# A Minibinder Against Elongation Factor 1-beta

The target was elongation factor 1-beta from *Methanocella arvoryzae*.

Target sequence: MADVVASIRVMPDSADRDLNELMDALKAAVPAGTKFQKFELKPIAFGLKAIMATVTVDDSEGGTEPVEEAWSKVPGVESVNVEATGRAF

Starting binder sequence: SPPPEYRYEGIFDKNGRLVEVIRDDNVPPDLLREALRIMRLIRLSADLVGESDDIDLGDYTLRIEIVSAFERDGRRLFRIRFDFFRKEDSQ

Co-folded model of the target and the binder:
Amino acid sequence: MADVVASIRVMPDSADRDLNELMDALKAAVPAGTKFQKFELKPIAFGLKAIMATVTVDDSEGGTEPVEEAWSKVPGVESVNVEATGRAF
Amino acid sequence: SPPPEYRYEGIFDKNGRLVEVIRDDNVPPDLLREALRIMRLIRLSADLVGESDDIDLGDYTLRIEIVSAFERDGRRLFRIRFDFFRKEDSQ
Repeated sequence: MADVVASIRVMPDSADRDLNELMDALKAAVPAGTKFQKFELKPIAFGLKAIMATVTVDDSEGGTEPVEEAWSKVPGVESVNVEATGRAF
Repeated sequence: SPPPEYRYEGIFDKNGRLVEVIRDDNVPPDLLREALRIMRLIRLSADLVGESDDIDLGDYTLRIEIVSAFERDGRRLFRIRFDFFRKEDSQ
């Protein structure tokens, strides 16, 4: 089994969204087979920030698709985009 | 400063939704779609008038400027300008 490290951008649905609550909800929604590593906040414009997530997934079990699906359903999420992947050793 | 490759200007409501187009210098549809998507995520208020921010948008830097605020038909509206500058390292 090969572990994959993925960088995922989560856009909140508005600049008014409480990002601490959103990050807590994202952590709670992490599906089995995904290991959460960290969040970082990236400013976009006018107070809007993206949540940059680092996760480890099992490539043989659908890779990032389970976490993309789970996070897309969290209230307050506008979009979920995988920006980079790499193999973990 | 060099002029933008494209300029777009419109009137937006406080929730960042486009109400009226003032100027469109034939902005490529994909670029305009992304700019309008970003606008819908922003909440506008009069104290942002005069502010601008630059956003990384692929081969372009998008500058969003909140030019003015006014009332029309009981609604607070905002005149907003998009300037698209091609990044120097795009070849």

All structures and binding outcomes described here were computed, and none was checked by experiment.

## R43Q/I64V

Were the binder to take on R43Q/I64V, the predicted result would be essentially no change in binding. In a binder loop, Arg43 had rested against target Asp16, which glutamine only grazed. Valine at strand position 64 kept isoleucine's contact with target Phe46. Elsewhere, binder Leu41 reached target Met11, and target Arg9 gained a salt bridge to binder Glu34 but also came near the like charge of binder Arg37. These gains and losses may have offset one another. The starting design remained the parent.

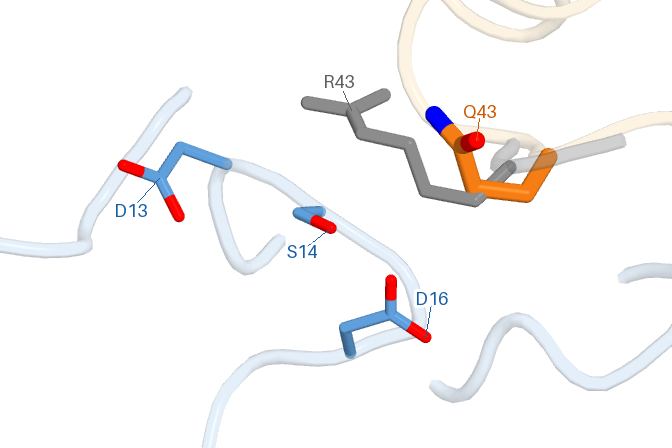
R43Q is shown with the old side chain in gray, the new one in orange, and target Asp13, Ser14 and Asp16 in blue. Here and below, any dashes link polar atoms that lie close in one sampled model; the discussion ignores those that don't recur across predictions.

## I22L/S52A/R75E

The I22L/S52A/R75E variant's modelled grip on the target was about as tight as before. Binder strand positions 22 and 75 made no lasting target contact, and residue 52 only brushed target Phe46, whether as serine or alanine. Binder Glu51 settled against Phe46 and binder Asp56 formed a salt bridge with target Lys42, without evident benefit. The parent was kept.

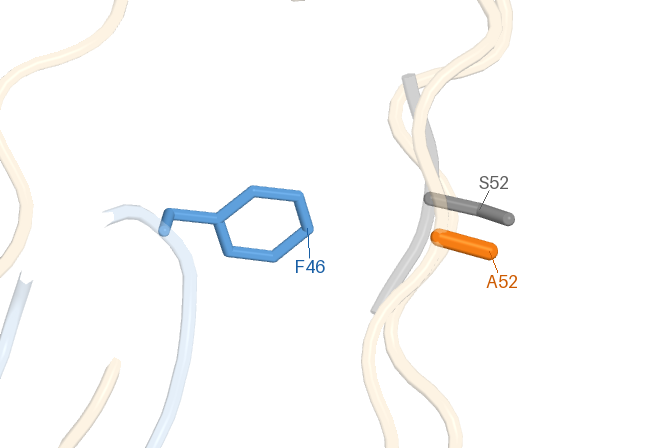
S52A is shown beside target Phe46.

## L48Y/L77V

Compared with the parent, the L48Y/L77V variant ranked higher for predicted binding. Leucine at binder loop position 48 had not engaged the target steadily, whereas tyrosine lay against target Phe46 and hydrogen-bonded to its backbone. Binder Ile42 also gained contact with the target's own Leu48.

Tyrosine suits such a site because it offers a broad ring to a nonpolar neighbour and a hydroxyl to a peptide group. Since binder position 77 stayed out of the interface, Tyr48 was the likelier cause, although it was not tested alone. Both replacements were carried forward.

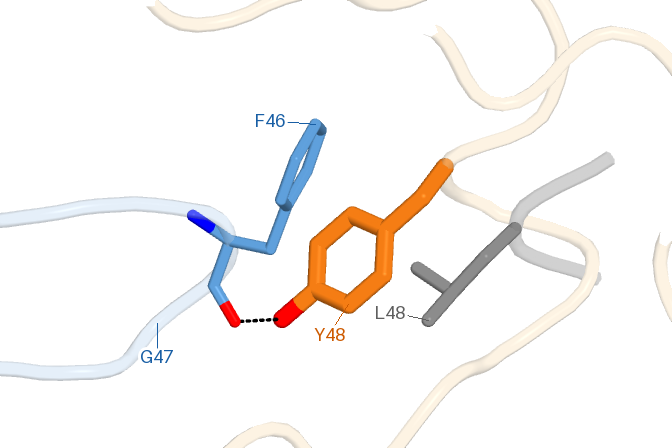
L48Y is shown with target Phe46 and Gly47.

## E5R/V21P/S45K

With E5R/V21P/S45K, predicted affinity for the target improved. Binder positions 5 and 21 lay in strands and position 45 in a loop, and none held a steady target contact before or after. The contacts did not explain the gain. This variant became the parent.

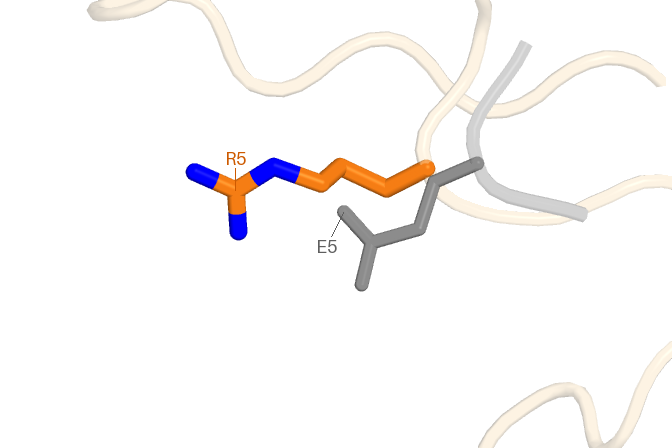
E5R is shown with no target residue near enough to be drawn.

## L44P/Y48D/S52A

Adopting L44P/Y48D/S52A was predicted to leave binding about the same. Binder Asp48 still leaned on target Phe46 but lacked tyrosine's hydrogen bond to the backbone. Binder loop position 44 stayed out of the interface, and Ala52 remained at its margin. A new salt bridge between binder Lys45 and target Asp16 may have compensated for removing the tyrosine. The replacements were not retained.

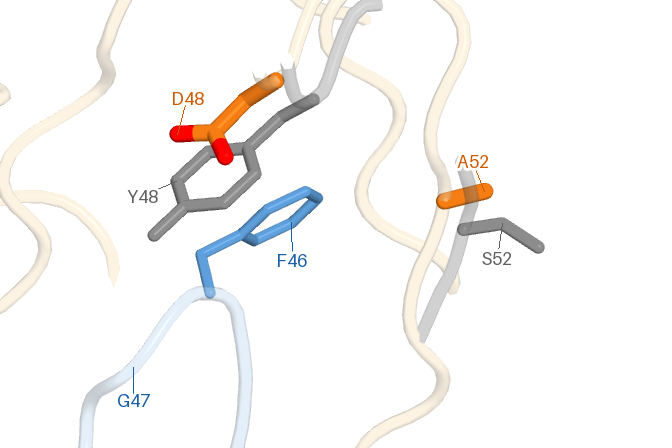
Y48D and S52A are shown with target Phe46 and Gly47.

## I38L/Y48W/S52A

The I38L/Y48W/S52A variant's computed hold on the target was neither appreciably tighter nor looser. In the binder helix, Leu38 made a glancing contact with target Leu48, while Ala52 again only skimmed target Phe46. Binder Trp48 preserved the packing against Phe46 without the hydrogen bond, suggesting that a large aromatic surface could serve about as well. The parent was unchanged.

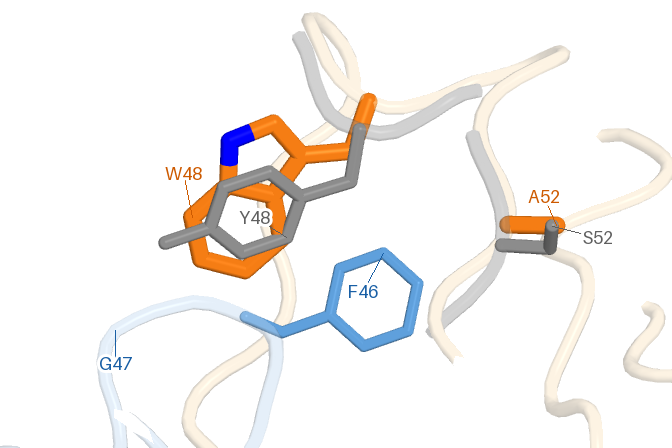
Y48W and S52A are shown with target Phe46 and Gly47.

## R33D/I55V/T61V

Set against the parent, the R33D/I55V/T61V variant ranked higher for modelled binding. Binder Ile55, in a strand, had touched target Ile44 and Ala45, and the smaller valine kept only Ile44. Binder helix position 33 and strand position 61 had no persistent target contact in either form. Valine retained a branched, nonpolar side chain suited to both a strand and an isoleucine partner, but no new contact accounted for the improvement. All three replacements passed into the new parent.

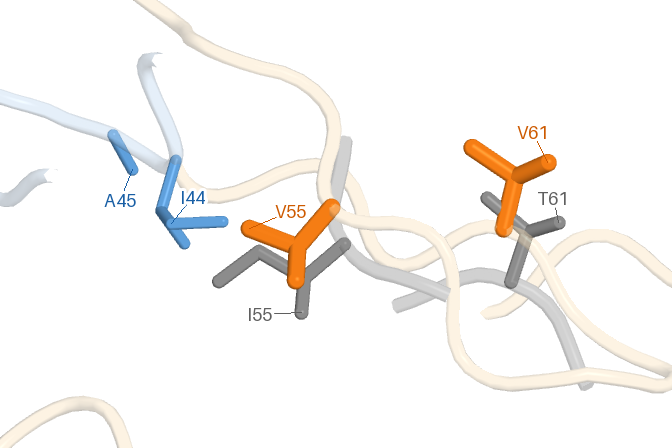
I55V and T61V are shown with target Ile44 and Ala45.

## Y48Q/D53E/E71V

With Y48Q/D53E/E71V, expected affinity worsened sharply. Binder Gln48 lost the hydrogen bond to target Phe46 and scarcely reached that residue. At binder strand position 53, glutamate reproduced aspartate's packing against target Ala45 and Phe46 and its hydrogen bond to the Phe46 backbone. Binder position 71 remained outside the interface, and binder Arg43 exchanged its packing against target Asp16 for a salt bridge.

Losing the tyrosine contacts was the most plausible cause, although the other replacements could have contributed. The parent was kept.

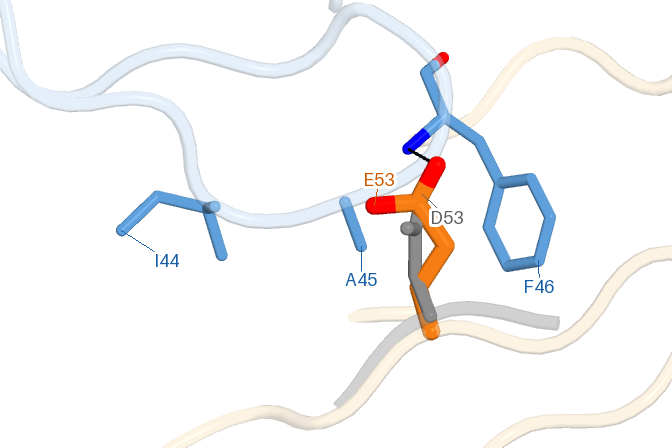
D53E is shown with target Ile44, Ala45 and Phe46.

## I42L/R43S

Were the binder to take on I42L/R43S, the expected result would be weaker binding. In the binder loop, Leu42 met target Phe46 and Leu48, as isoleucine had. Binder Arg43 had lain against target Ser14 and Asp16, whereas the short serine offered only a hydrogen bond to Asp16. Binder Tyr48 also lost its hydrogen bond to the target backbone.

Because glutamine had been tolerated at position 43 with little contact, removal of arginine alone was an incomplete explanation; the two replacements may together have altered the loop's fit. Neither was retained.

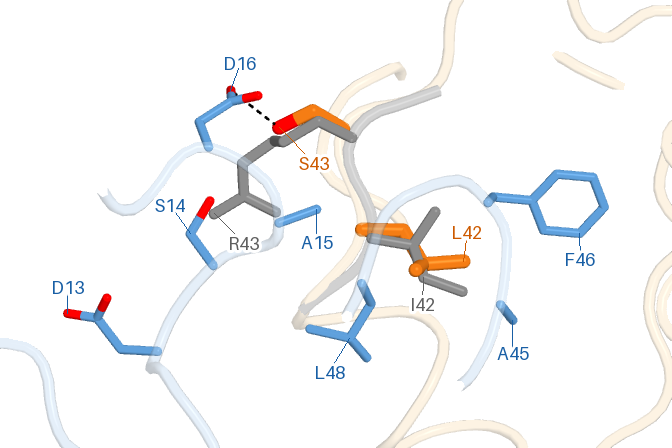
I42L and R43S are shown with target residues including Ser14, Asp16, Phe46 and Leu48.

## Y48L/D53E/D54E

The Y48L/D53E/D54E variant's predicted grip was looser than the parent's. Leucine at binder position 48 did contact target Phe46 in this setting, but supplied neither an aromatic ring nor tyrosine's hydrogen bond. Binder Glu53 preserved aspartate's contacts, and its strand neighbour at position 54 only grazed target Ile44 before and after. The comparison again pointed to the missing tyrosine, without isolating it. The parent stood.

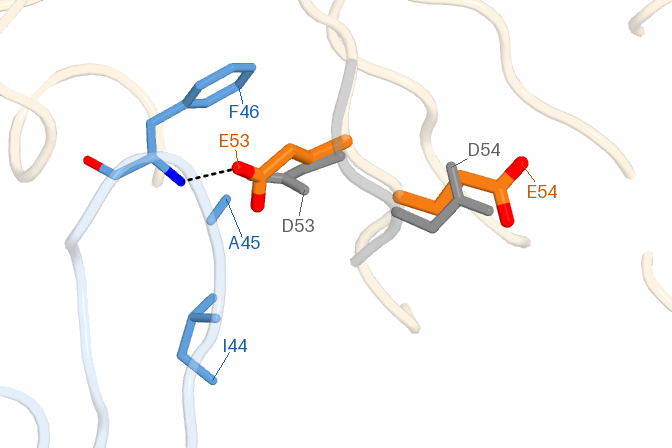
D53E and D54E are shown with target Ile44, Ala45 and Phe46.

## L41T/R43H/D53S

Benchmarked against the parent, the L41T/R43H/D53S variant ranked far lower for predicted binding. It could not be placed reliably on the target, so its contacts were unknown.

In the parent, binder helix residue Leu41 had nestled against target Asp13, Leu48 and Glu78 and shared a main-chain hydrogen bond with target Ala15. Binder Arg43 had engaged target Ser14 and Asp16, and binder Asp53 had held target Ala45 and Phe46. Shortening all three side chains probably undermined both stretches of the site, but the blame could not be apportioned. The variant was discarded.

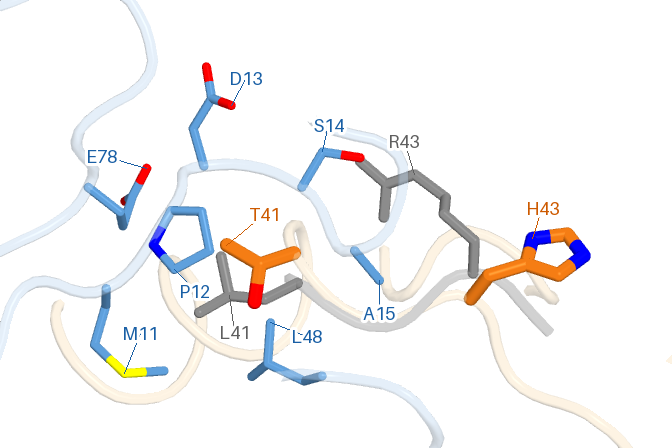
L41T and R43H are shown with target residues including Asp13, Ala15, Leu48 and Glu78.

## S52A/V67L/F82L

With S52A/V67L/F82L, computed affinity was roughly maintained. Binder residue 52 stayed at the fringe of target Phe46, and binder strand positions 67 and 82 formed no stable target contact before or after. An unchanged set of contacts was consistent with the result, and the parent was retained.

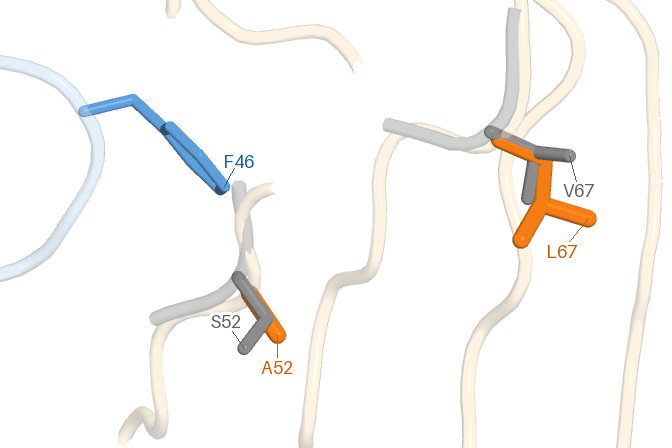
S52A and V67L are shown with target Phe46.

## E51R/D53E

Introducing E51R/D53E was predicted to make little difference to binding. Despite its charge reversal, binder strand residue 51 still only brushed target Phe46, and binder Glu53 kept aspartate's contacts with target Ala45 and Phe46. Binder Tyr48 lost its hydrogen bond, a further hint that this bond was dispensable. The result also made D53E a less likely cause of the earlier losses in variants containing it. The parent did not change.

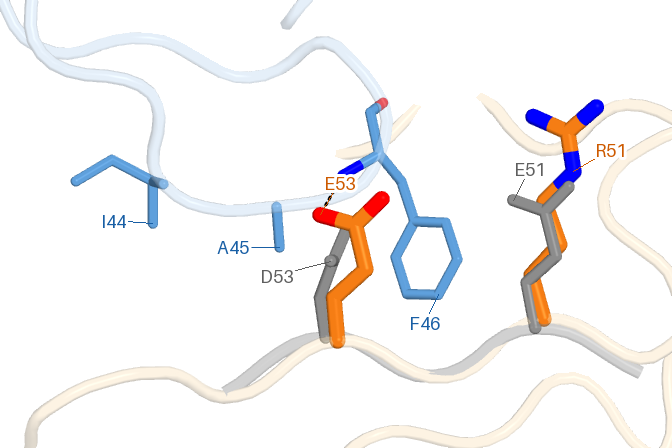
D53E and E51R are shown with target Ile44, Ala45 and Phe46.

## Y48A/V55Y/I64M

The Y48A/V55Y/I64M variant's modelled hold was far looser than before. Binder Ala48 kept none of tyrosine's contacts. Binder Tyr55 still met target Ile44 and added packing and a hydrogen bond with target Arg9, while binder Met64 stayed against target Phe46.

The interface also shifted elsewhere. Binder Arg43, Leu44 and Ser52 gained contacts with target Ala15, Phe46 and Ala45, respectively, but binder Asp53 lost both its packing and its hydrogen bond. The new contacts apparently could not replace those lost at positions 48 and 53. The variant was not carried forward.

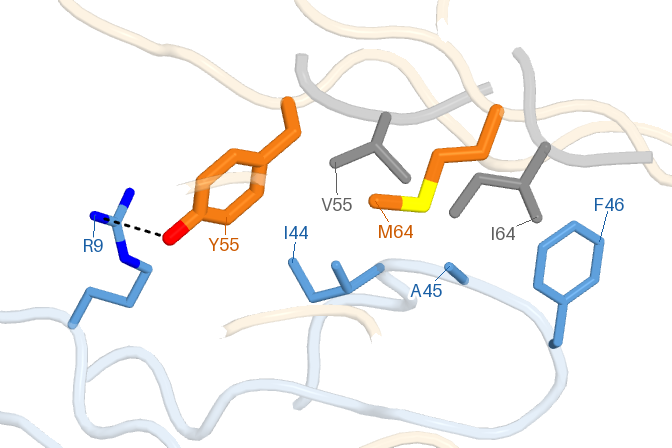
V55Y and I64M are shown with target Arg9, Ile44, Ala45 and Phe46.

## E5R/V21P/R33D/S45K/L48Y/I55V/T61V/L77V

The best design combined L48Y/L77V, E5R/V21P/S45K and R33D/I55V/T61V. It ranked far above the starting binder for predicted binding, and its interface was modelled with confidence.

Final binder sequence: SPPPRYRYEGIFDKNGRLVEPIRDDNVPPDLLDEALRIMRLIRLKADYVGESDDVDLGDYVLRIEIVSAFERDGRRVFRIRFDFFRKEDSQ

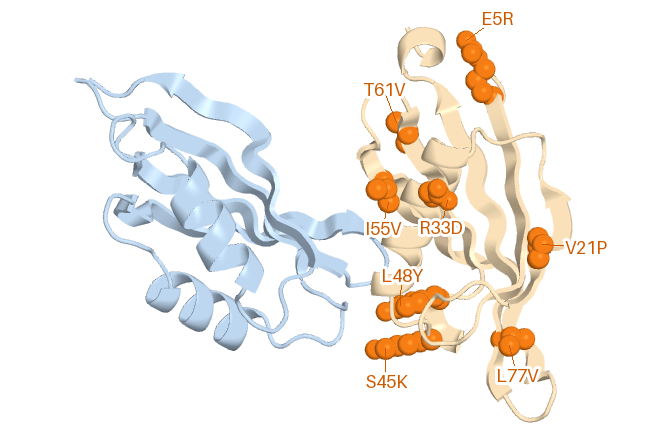
The final complex is shown with the target in pale blue, the binder in pale orange, and side chains that differ from the start as orange spheres.

## What the predictions favored

The predictions favored a binder that surrounded target Phe46, with nonpolar side chains at binder positions 42, 64 and 66 and tyrosine at 48. Variants with tryptophan at 48, or with aspartate and an added salt bridge elsewhere, held level. Acidic residues of either length at binder position 53 could hydrogen-bond to the Phe46 backbone, and a small hydrophobic residue at 55 sufficed to meet target Ile44. Along the target loop from Asp13 to Asp16, the favored design kept binder Leu41 and the long side chain of Arg43, although a variant with Gln43 was tolerated.

The predictions disfavored variants with glutamine, leucine or alanine at binder position 48, the I42L/R43S pair, and joint shortening of residues 41, 43 and 53. Because every replacement was tested alongside others, these preferences remained inferences. Extra peripheral contacts did not reliably improve predicted binding, and preserving the cluster around target Phe46 appeared to matter more.